A proline sits in a surface loop of the target, a cysteine hydrolase from Erwiniaceae, with hydrophobic and acidic residues on either side. This loop and the helices beside it form the site for a 93-residue minibinder. All structures here are computed, as is every verdict on whether a swap strengthens, weakens or preserves binding; nothing is measured.

The target sequence: MTTLSATASQAPSIRTMSGATAINQLTANETALIVIDIQNEYFDGKMPIADGMKVLEQSRKLVDFAHAHAMPVFFVRHEGPADGPLFAKDHFLSEFHPELLPVEGDITITKPTPSSFVGTDLDAQLKAKGIKTLIVCGLMTHMCVSSTARDAVPLGYEVIIPQDATATRSLATWDNNVVDSKDLQRAALAAVADVFAEIKTTQQVLDLPVSR

The starting binder: GFDGFDFSGLSEKERRRKRYRLYKFYLRALNRLMRYLAREGYSDPGEYQRIFFNWFRKNGEDYFEEYLRNPEAESEIIRRLLEEFLEYLRRRQ

This is the structural model for those sequences.
């Protein structure tokens, strides 16, 4: 791919080419925060995320923001079988990180697969509350965050991903190499943003005008 | 997490079990605290969650060890723990 042949060549997303306008405000009673999988497995378990605490801290700001505007907050956790290798049921590693726990009024969604919508009642709960826009943060960018956004858009939601409230890890590649976590983060965000989300920083979300 | 707590001398299985019991004990204490703060009209639960976690990991170990020795006294142990935390909160202001 030779983007440098034009030097000013921009590789616009499909959203951009299709005329989508930037999300420049939030409607409080139509917006929900989805906090995905900030669980001990990513800190103390088999899949440590180097930027995990930074993600937690940015997600905390988003939770505080959502609470301040009476936006529903959904804490999503992945749960595998009790005798399974990852996110085992009834195990410390499948519990939420103790520094960011749901409070009274927040909703917990337990999911068996990467997408927060598959095998859960998340869509039904969001629809019952009249939600149209999702702010989606948490772990991991390329996996549960991406799959949730990709399912949300066909279900009728607009999605904002605060990029600094997400993170991933390095992965081995099919050709016996490694894609570094920083490169995977950037690529995963670009890919989901092609159609399925608008990428902002946490601060940009916090600075959005909120109506109603 | 609870990095300041003593897990020495335990097998991996014993350490995992103790960590889970610690997590559950902390969660029960936190839930009781949050109900109290809500009744008292506090409006920033996220801030108090952060303050309590940081206090608990430095000050909660003796209470947790007491709970391990006498689980049936959990409610009273948590009551005393929270009285100490609320005193800390007052001095913090």
């Amino acid at each position: 791919m030779t983007t440098l042949s034009a030097t000013a060549s921009q590789a616009p997303s499909i959203r951009t080419m299709s005329g989508a306008t930037a999300i420049n405000q939030l409607t409080a009673n139509e917006t929900a925060l989805i906090v995905i999988d900030i669980q001990n497995e990513y800190f103390d378990g088999k899949m440590p995320i180097a930027d995990g605490m930074k993600v937690l801290e940015q997600s905390r700001k988003l939770v505080d923001f959502a609470h301040a505007h009476a936006m529903p907050v959904f804490f999503v956790r992945h749960e595998g079988p009790a005798d399974g290798p990852l996110f085992a049921k009834d195990h410390f590693l499948s519990e939420f990180h103790p520094e960011l726990l749901p409070v009274e009024g927040d909703i917990t969604i337990t999911k068996p697969t990467p997408s927060s919508f598959v095998g859960t009642d998340l869509d039904a709960q969001l629809k019952a509350k009249g939600i149209k826009t999702l702010i989606v943060c948490g772990l991991m960018t390329h996996m549960c965050v991406s799959s949730t956004a990709r399912d949300a858009v066909p279900l009728g939601y607009e999605v904002i991903i605060p990029q600094d409230a997400t993170a991933t890890r390095s992965l081995a590649t099919w050709d016996n190499n490694v894609v570094d976590s920083k490169d995977l983060q950037r690529a995963a965000l670009a890919a989901v943003a092609d159609v399925f989300a608008e990428i902002k920083t946490t601060q940009q979300v916090l600075d959005l005008p909120v109506s109603r | 997490g609870f990095d300041g707590f003593d897990f020495s001398g335990l097998s991996e299985k014993e350490r995992r079990r103790k960590r889970y019991r610690l997590y559950k004990f902390y969660l029960r204490a936190l839930n009781r605290l949050m109900r109290y703060l809500a009744r008292e009209g506090y409006s920033d639960p996220g801030e108090y969650q952060r303050i309590f976690f940081n206090w608990f990991r430095k000050n909660g170990e003796d209470y947790f060890e007491e709970y391990l020795r006498n689980p049936e006294a959990e409610s009273e142990i948590i009551r005393r723990l929270l009285e100490e935390f609320l005193e800390y909160l007052r001095r913090r202001q």

The proline is target P98, and binder F2, Y23, Y26 and F53 gather around it. The binder's first helix also covers target H91, F92 and E95, while the start of its second helix faces target R60 and D64. Each candidate is built from and compared with the parent, meaning the best design so far.

The first candidate, D44P, outperforms the starting design in silico. Binder position 44 lies in the loop before helix 2, where aspartate puts a negative charge close to target D64. Proline rests against D64 instead, probably relieving repulsion and perhaps stiffening the loop. Elsewhere, the binder's G46 backbone gains a hydrogen bond to D64, Y26 gains one to the target P98 backbone, and F2 reaches target F92, while P45 loosens from target V103. This candidate becomes the parent.

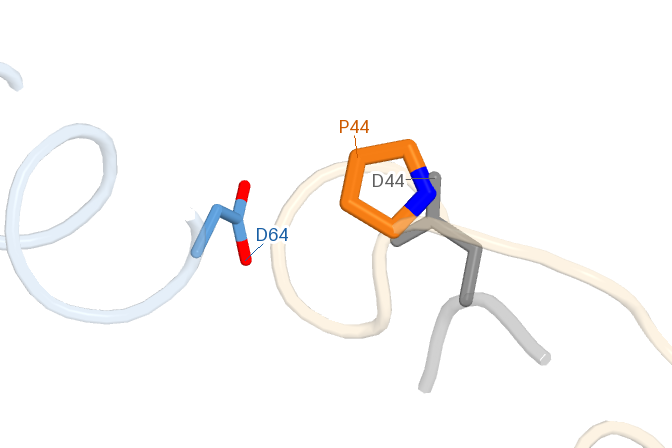
D44P beside target D64, with the old side chain gray, the new one orange and target residues blue. Dashes in these pictures mark polar contacts in a single prediction; only those that persist from model to model count as bonds in the text.

With G46K/F53N, the design comes out far behind in the prediction. In the parent's helix 2, G46 hydrogen-bonds through its backbone to target R60 and D64, and F53 lies against target P98 and E99. The candidate cannot be placed reliably, so its contacts are unknown. Lysine may crowd a close backbone approach, and asparagine offers less nonpolar surface than phenylalanine, but the two effects cannot be separated.

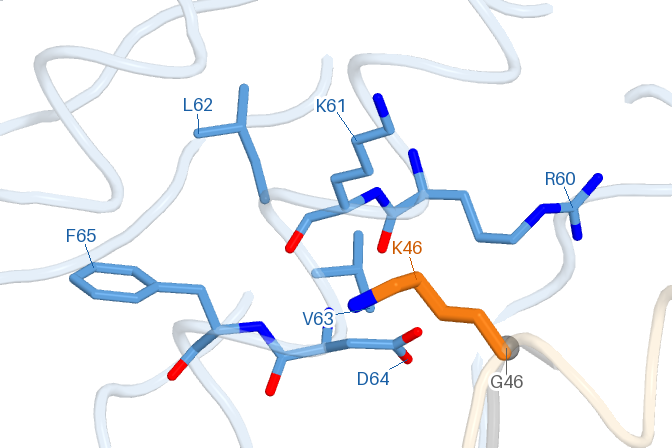
G46K, overlaid on the parent's pose, with target R60 through F65.

P44N/G46D underperforms by a wide margin in silico. It replaces both the proline resting on target D64 and the glycine bonded to R60 and D64, and no dependable bound arrangement emerges. An aspartate at 46 could bring back repulsion with D64, though losing the proline may matter too.

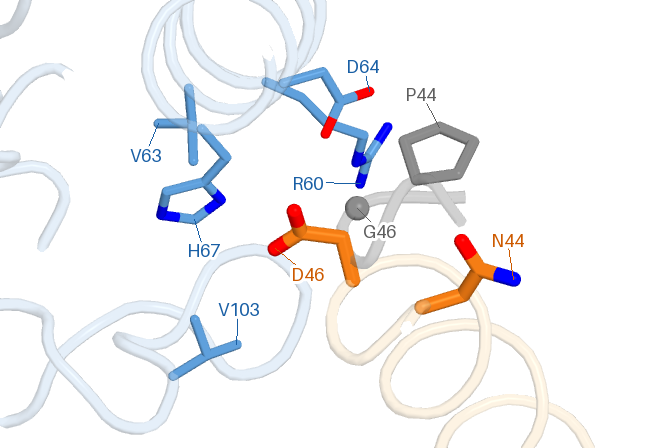
P44N/G46D with target R60, V63, D64, H67 and V103.

Under F53K, the modelled interface deteriorates sharply. The ring that covered target P98 and E99 is gone, and the binder finds no convincing position. A lysine near a glutamate might look attractive, but aromatic faces stack well on proline rings, and a flexible, charged chain is probably a poor substitute.

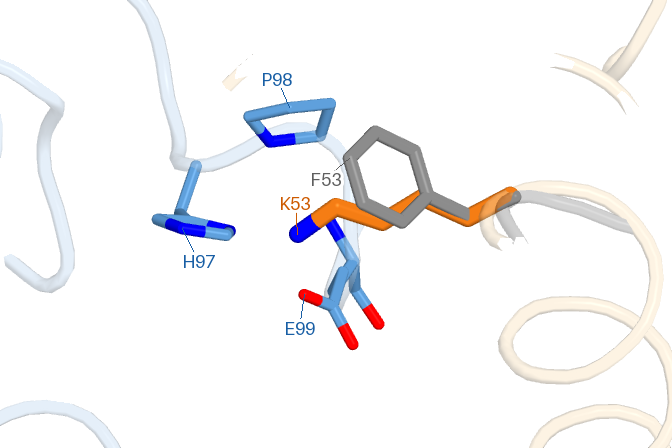
F53K, superimposed on the parent's pose, near target H97, P98 and E99.

F53R also falls far behind the parent in the prediction. Arginine has a flat end group that can stack, yet no reliable complex replaces the parent's packing on target P98 and E99. This patch seems to call for nonpolar surface more than for a complementary charge.

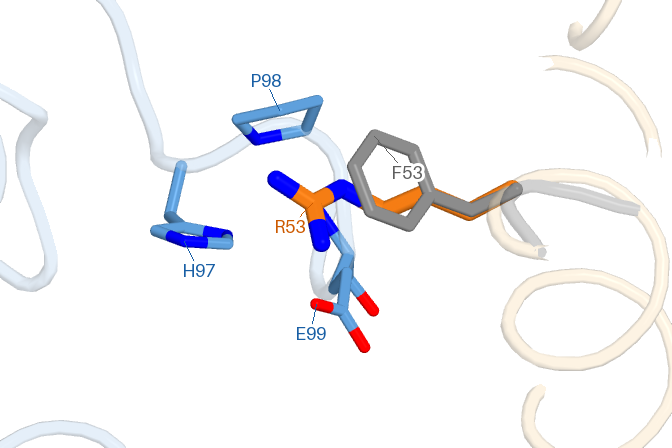
F53R, laid onto the parent's pose, beside target H97, P98 and E99.

R19E, a charge reversal in helix 1, comes out ahead in the prediction. The arginine forms a salt bridge with target D44 in the starting design, but in the parent it only leans on target F92, and glutamate does the same. Both have methylene groups that can lie against a ring, so the contacts do not explain the gain. E19 is carried forward alongside P44.

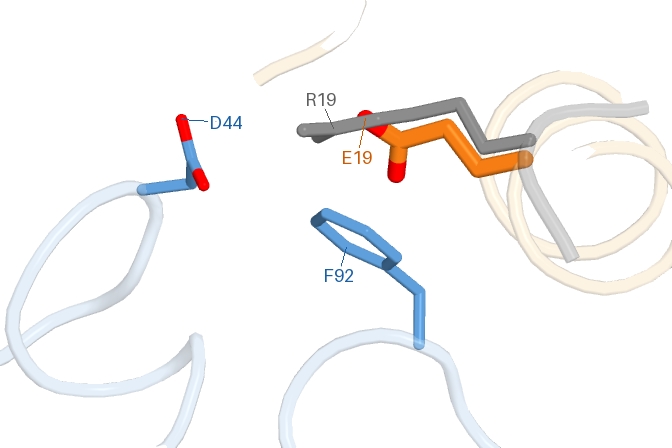
R19E with target D44 and F92.

The swap F53G underperforms heavily in silico. Glycine leaves no side chain to cover target P98 and E99, and the binder's placement becomes uncertain. Since no charge is introduced, loss of the ring is the simplest explanation shared by all the swaps at 53, although glycine may also destabilize helix 2.

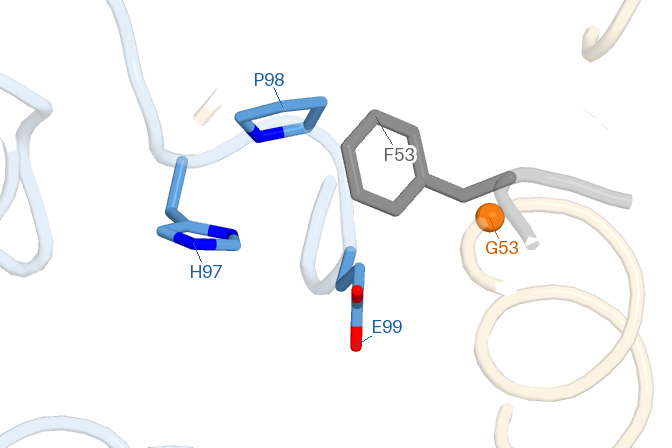
F53G opposite target H97, P98 and E99.

Y26K puts the candidate far behind in the prediction. From helix 1, the parent's tyrosine both presses on target P98 and hydrogen-bonds to its backbone. With lysine there is no trustworthy pose to inspect. Lysine can donate hydrogen bonds, but it presumably cannot replace a rigid ring that supplies packing and holds a donor in place.

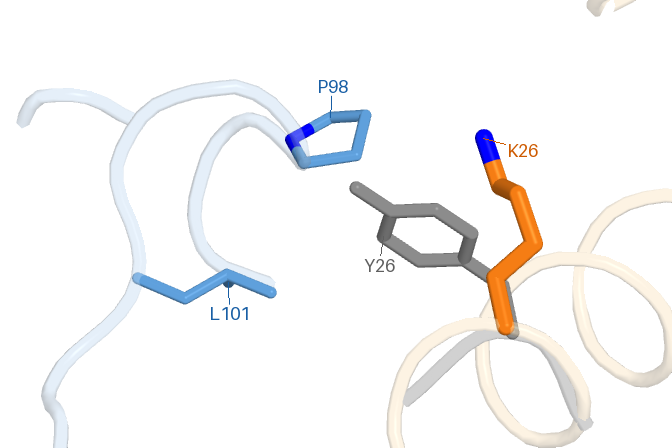
Y26K with target P98 and L101.

With E19F, the modelled interface deteriorates severely. Glutamate lies against target F92, and one might expect two phenylalanines to pair well, but the candidate has no well-defined position on the target. The ring may be too bulky or rigid for a spot that accepts both arginine and glutamate.

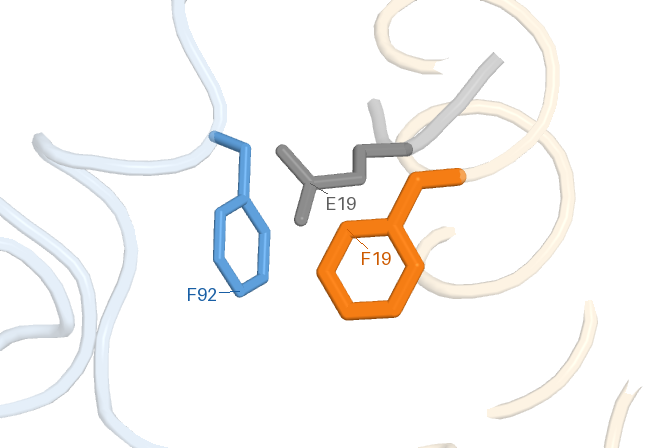
E19F next to target F92.

The helix 1 pair E19K/Y23R greatly underperforms the parent in silico. Binder E19 touches only target F92, whereas Y23 spans F92, E95 and P98 and hydrogen-bonds to the F96 backbone. The new contacts cannot be read, because the placement is unreliable. Losing so well-connected a tyrosine is a plausible cause, but neither swap is tested alone.

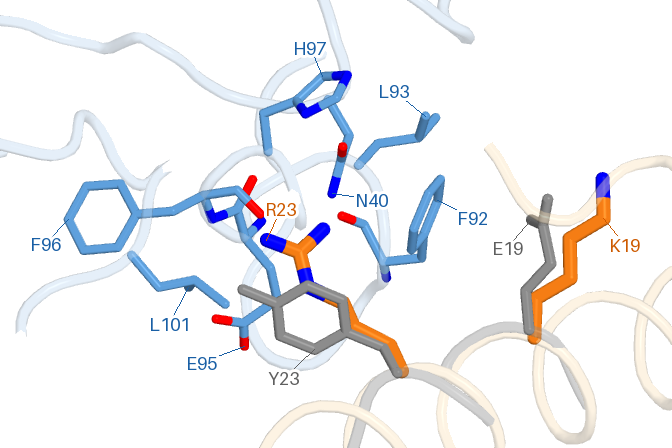
E19K/Y23R, overlaid on the parent's pose, among target N40, F92, L93, E95, F96, H97 and L101.

P44H comes out a long way behind in the prediction. Where proline sits against target D64, histidine makes no consistent contact, and the hydrogen bond from the binder's G46 backbone to D64 disappears. That bond arrived with the proline, which suggests that P44 helps position the start of helix 2 as well as removing a negative charge.

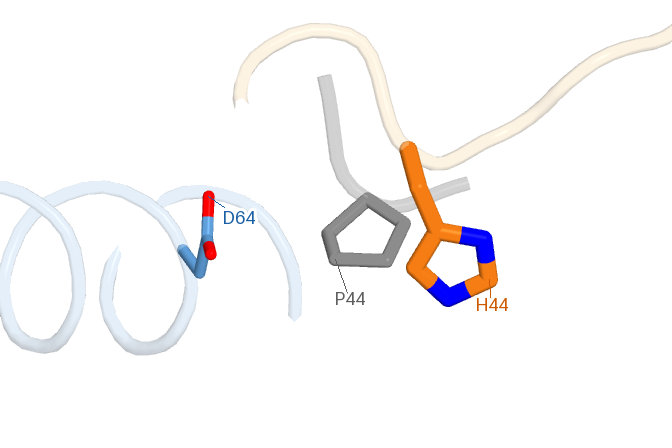
P44H near target D64.

For Y20N/P45Y, the modelled interface deteriorates markedly. Binder Y20 spreads over target D90, H91 and E95; the smaller asparagine keeps the H91 contact and hydrogen-bonds to the D90 and F92 backbones. Binder P45 only grazes target D64, H67 and V103, while tyrosine settles against V103. The bond between binder G46 and target D64 is lost again. Either swap could be responsible, and the new contacts evidently do not offset what is given up.

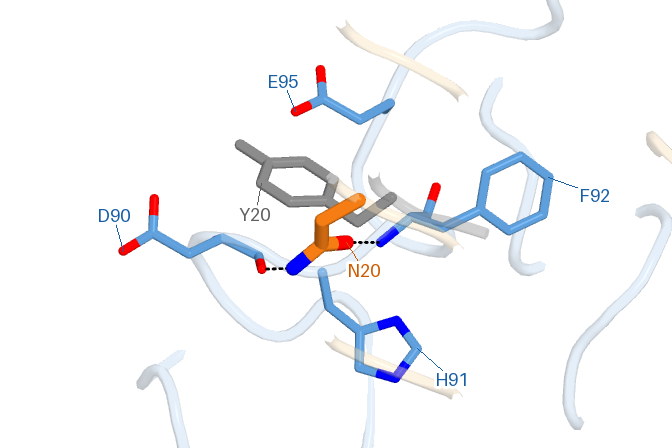
Y20N with target D90, H91, F92 and E95.

R16E/L27K, both in helix 1, outperforms the parent in silico. Position 16 only brushes target H91 before and after. At 27, a leucine resting on target L101 gives way to a lysine that skims E95 and L101. These faint contacts do not account for the gain; longer-range electrostatics may contribute, but neither swap can be credited alone. Both pass into the new parent.

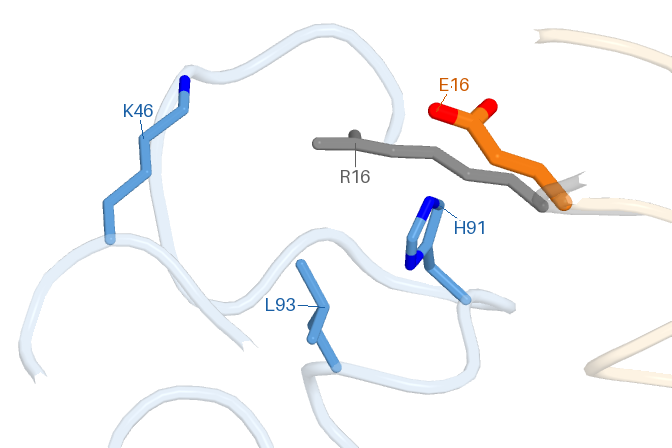
R16E with target K46, H91 and L93.

F2I/P45Q finishes about level with the parent in the prediction. In the binder's opening loop, isoleucine keeps the contact with target P98 but gives up F92. Glutamine at 45 sits against target V103, which proline only grazes. The binder's E47 backbone gains a hydrogen bond to target D64, while Y26 loses its bond to the P98 backbone. Gains and losses may cancel, and the parent is retained.

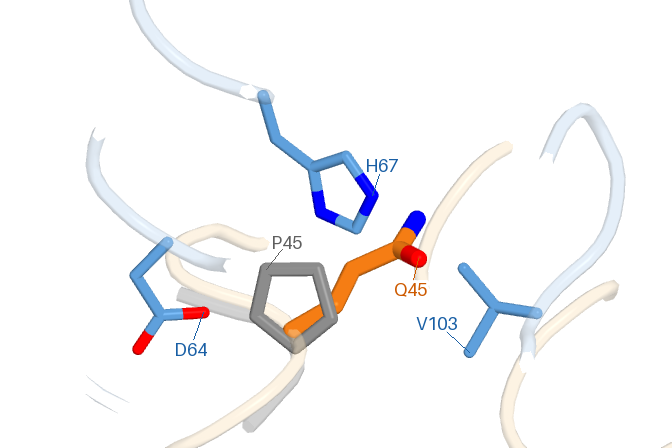
P45Q with target D64, H67 and V103.

With L30M, the modelled interface improves. Both side chains reach from helix 1 to lie against target L101, so the partner is unchanged. Methionine is longer and unbranched, and may adapt more closely to this hydrophobic surface, although the contacts alone do not establish that. The swap is kept.

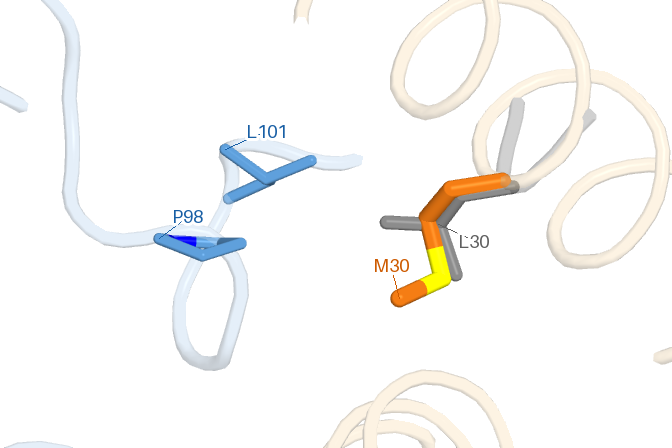
L30M beside target P98 and L101.

The best design overall therefore carries R16E/R19E/L27K/L30M/D44P, and it comes out far ahead of the starting binder in the prediction, with a confidently modelled interface.

Its sequence: GFDGFDFSGLSEKERERKEYRLYKFYKRAMNRLMRYLAREGYSPPGEYQRIFFNWFRKNGEDYFEEYLRNPEAESEIIRRLLEEFLEYLRRRQ

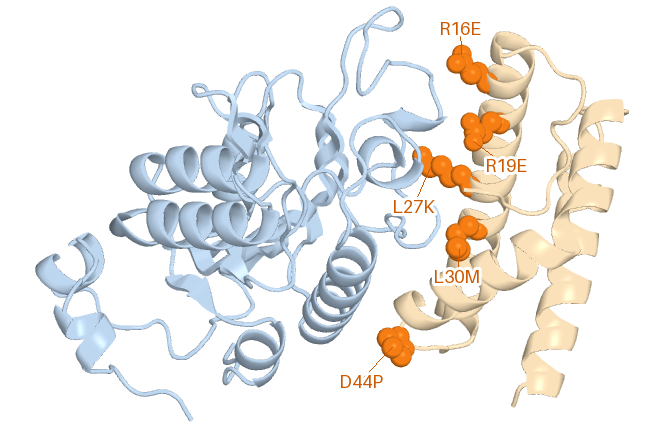
The whole final complex, with the target pale blue, the binder pale orange and the side chains that differ from the start as orange spheres.

Against this target, the predictions favor aromatic rings around P98. Single swaps support binder F53 and Y26 most directly. Binder Y23 and Y20 extend the coverage across target D90 to F96 and add hydrogen bonds, though each is replaced only alongside another swap. Binder M30 and M34 supply flexible hydrophobic contacts to target L101 and V103 respectively, and Q49 hydrogen-bonds to the L101 backbone. Facing target R60 and D64, the favored arrangement is proline at binder 44 and glycine at 46, with the backbone making the hydrogen bonds. Beside target F92, glutamate is the best residue tried at binder 19. Glutamate at 16 and lysine at 27 are favored as a pair, while positions 2 and 45 appear to have some latitude.

The predictions disfavor trading the binder's rings at 26 or 53 for positive charges, however acidic the neighboring target residues look. They also argue against glycine at binder 53, phenylalanine at 19, aspartate or histidine at 44, and swaps that cost the G46 backbone its hydrogen bond to target D64.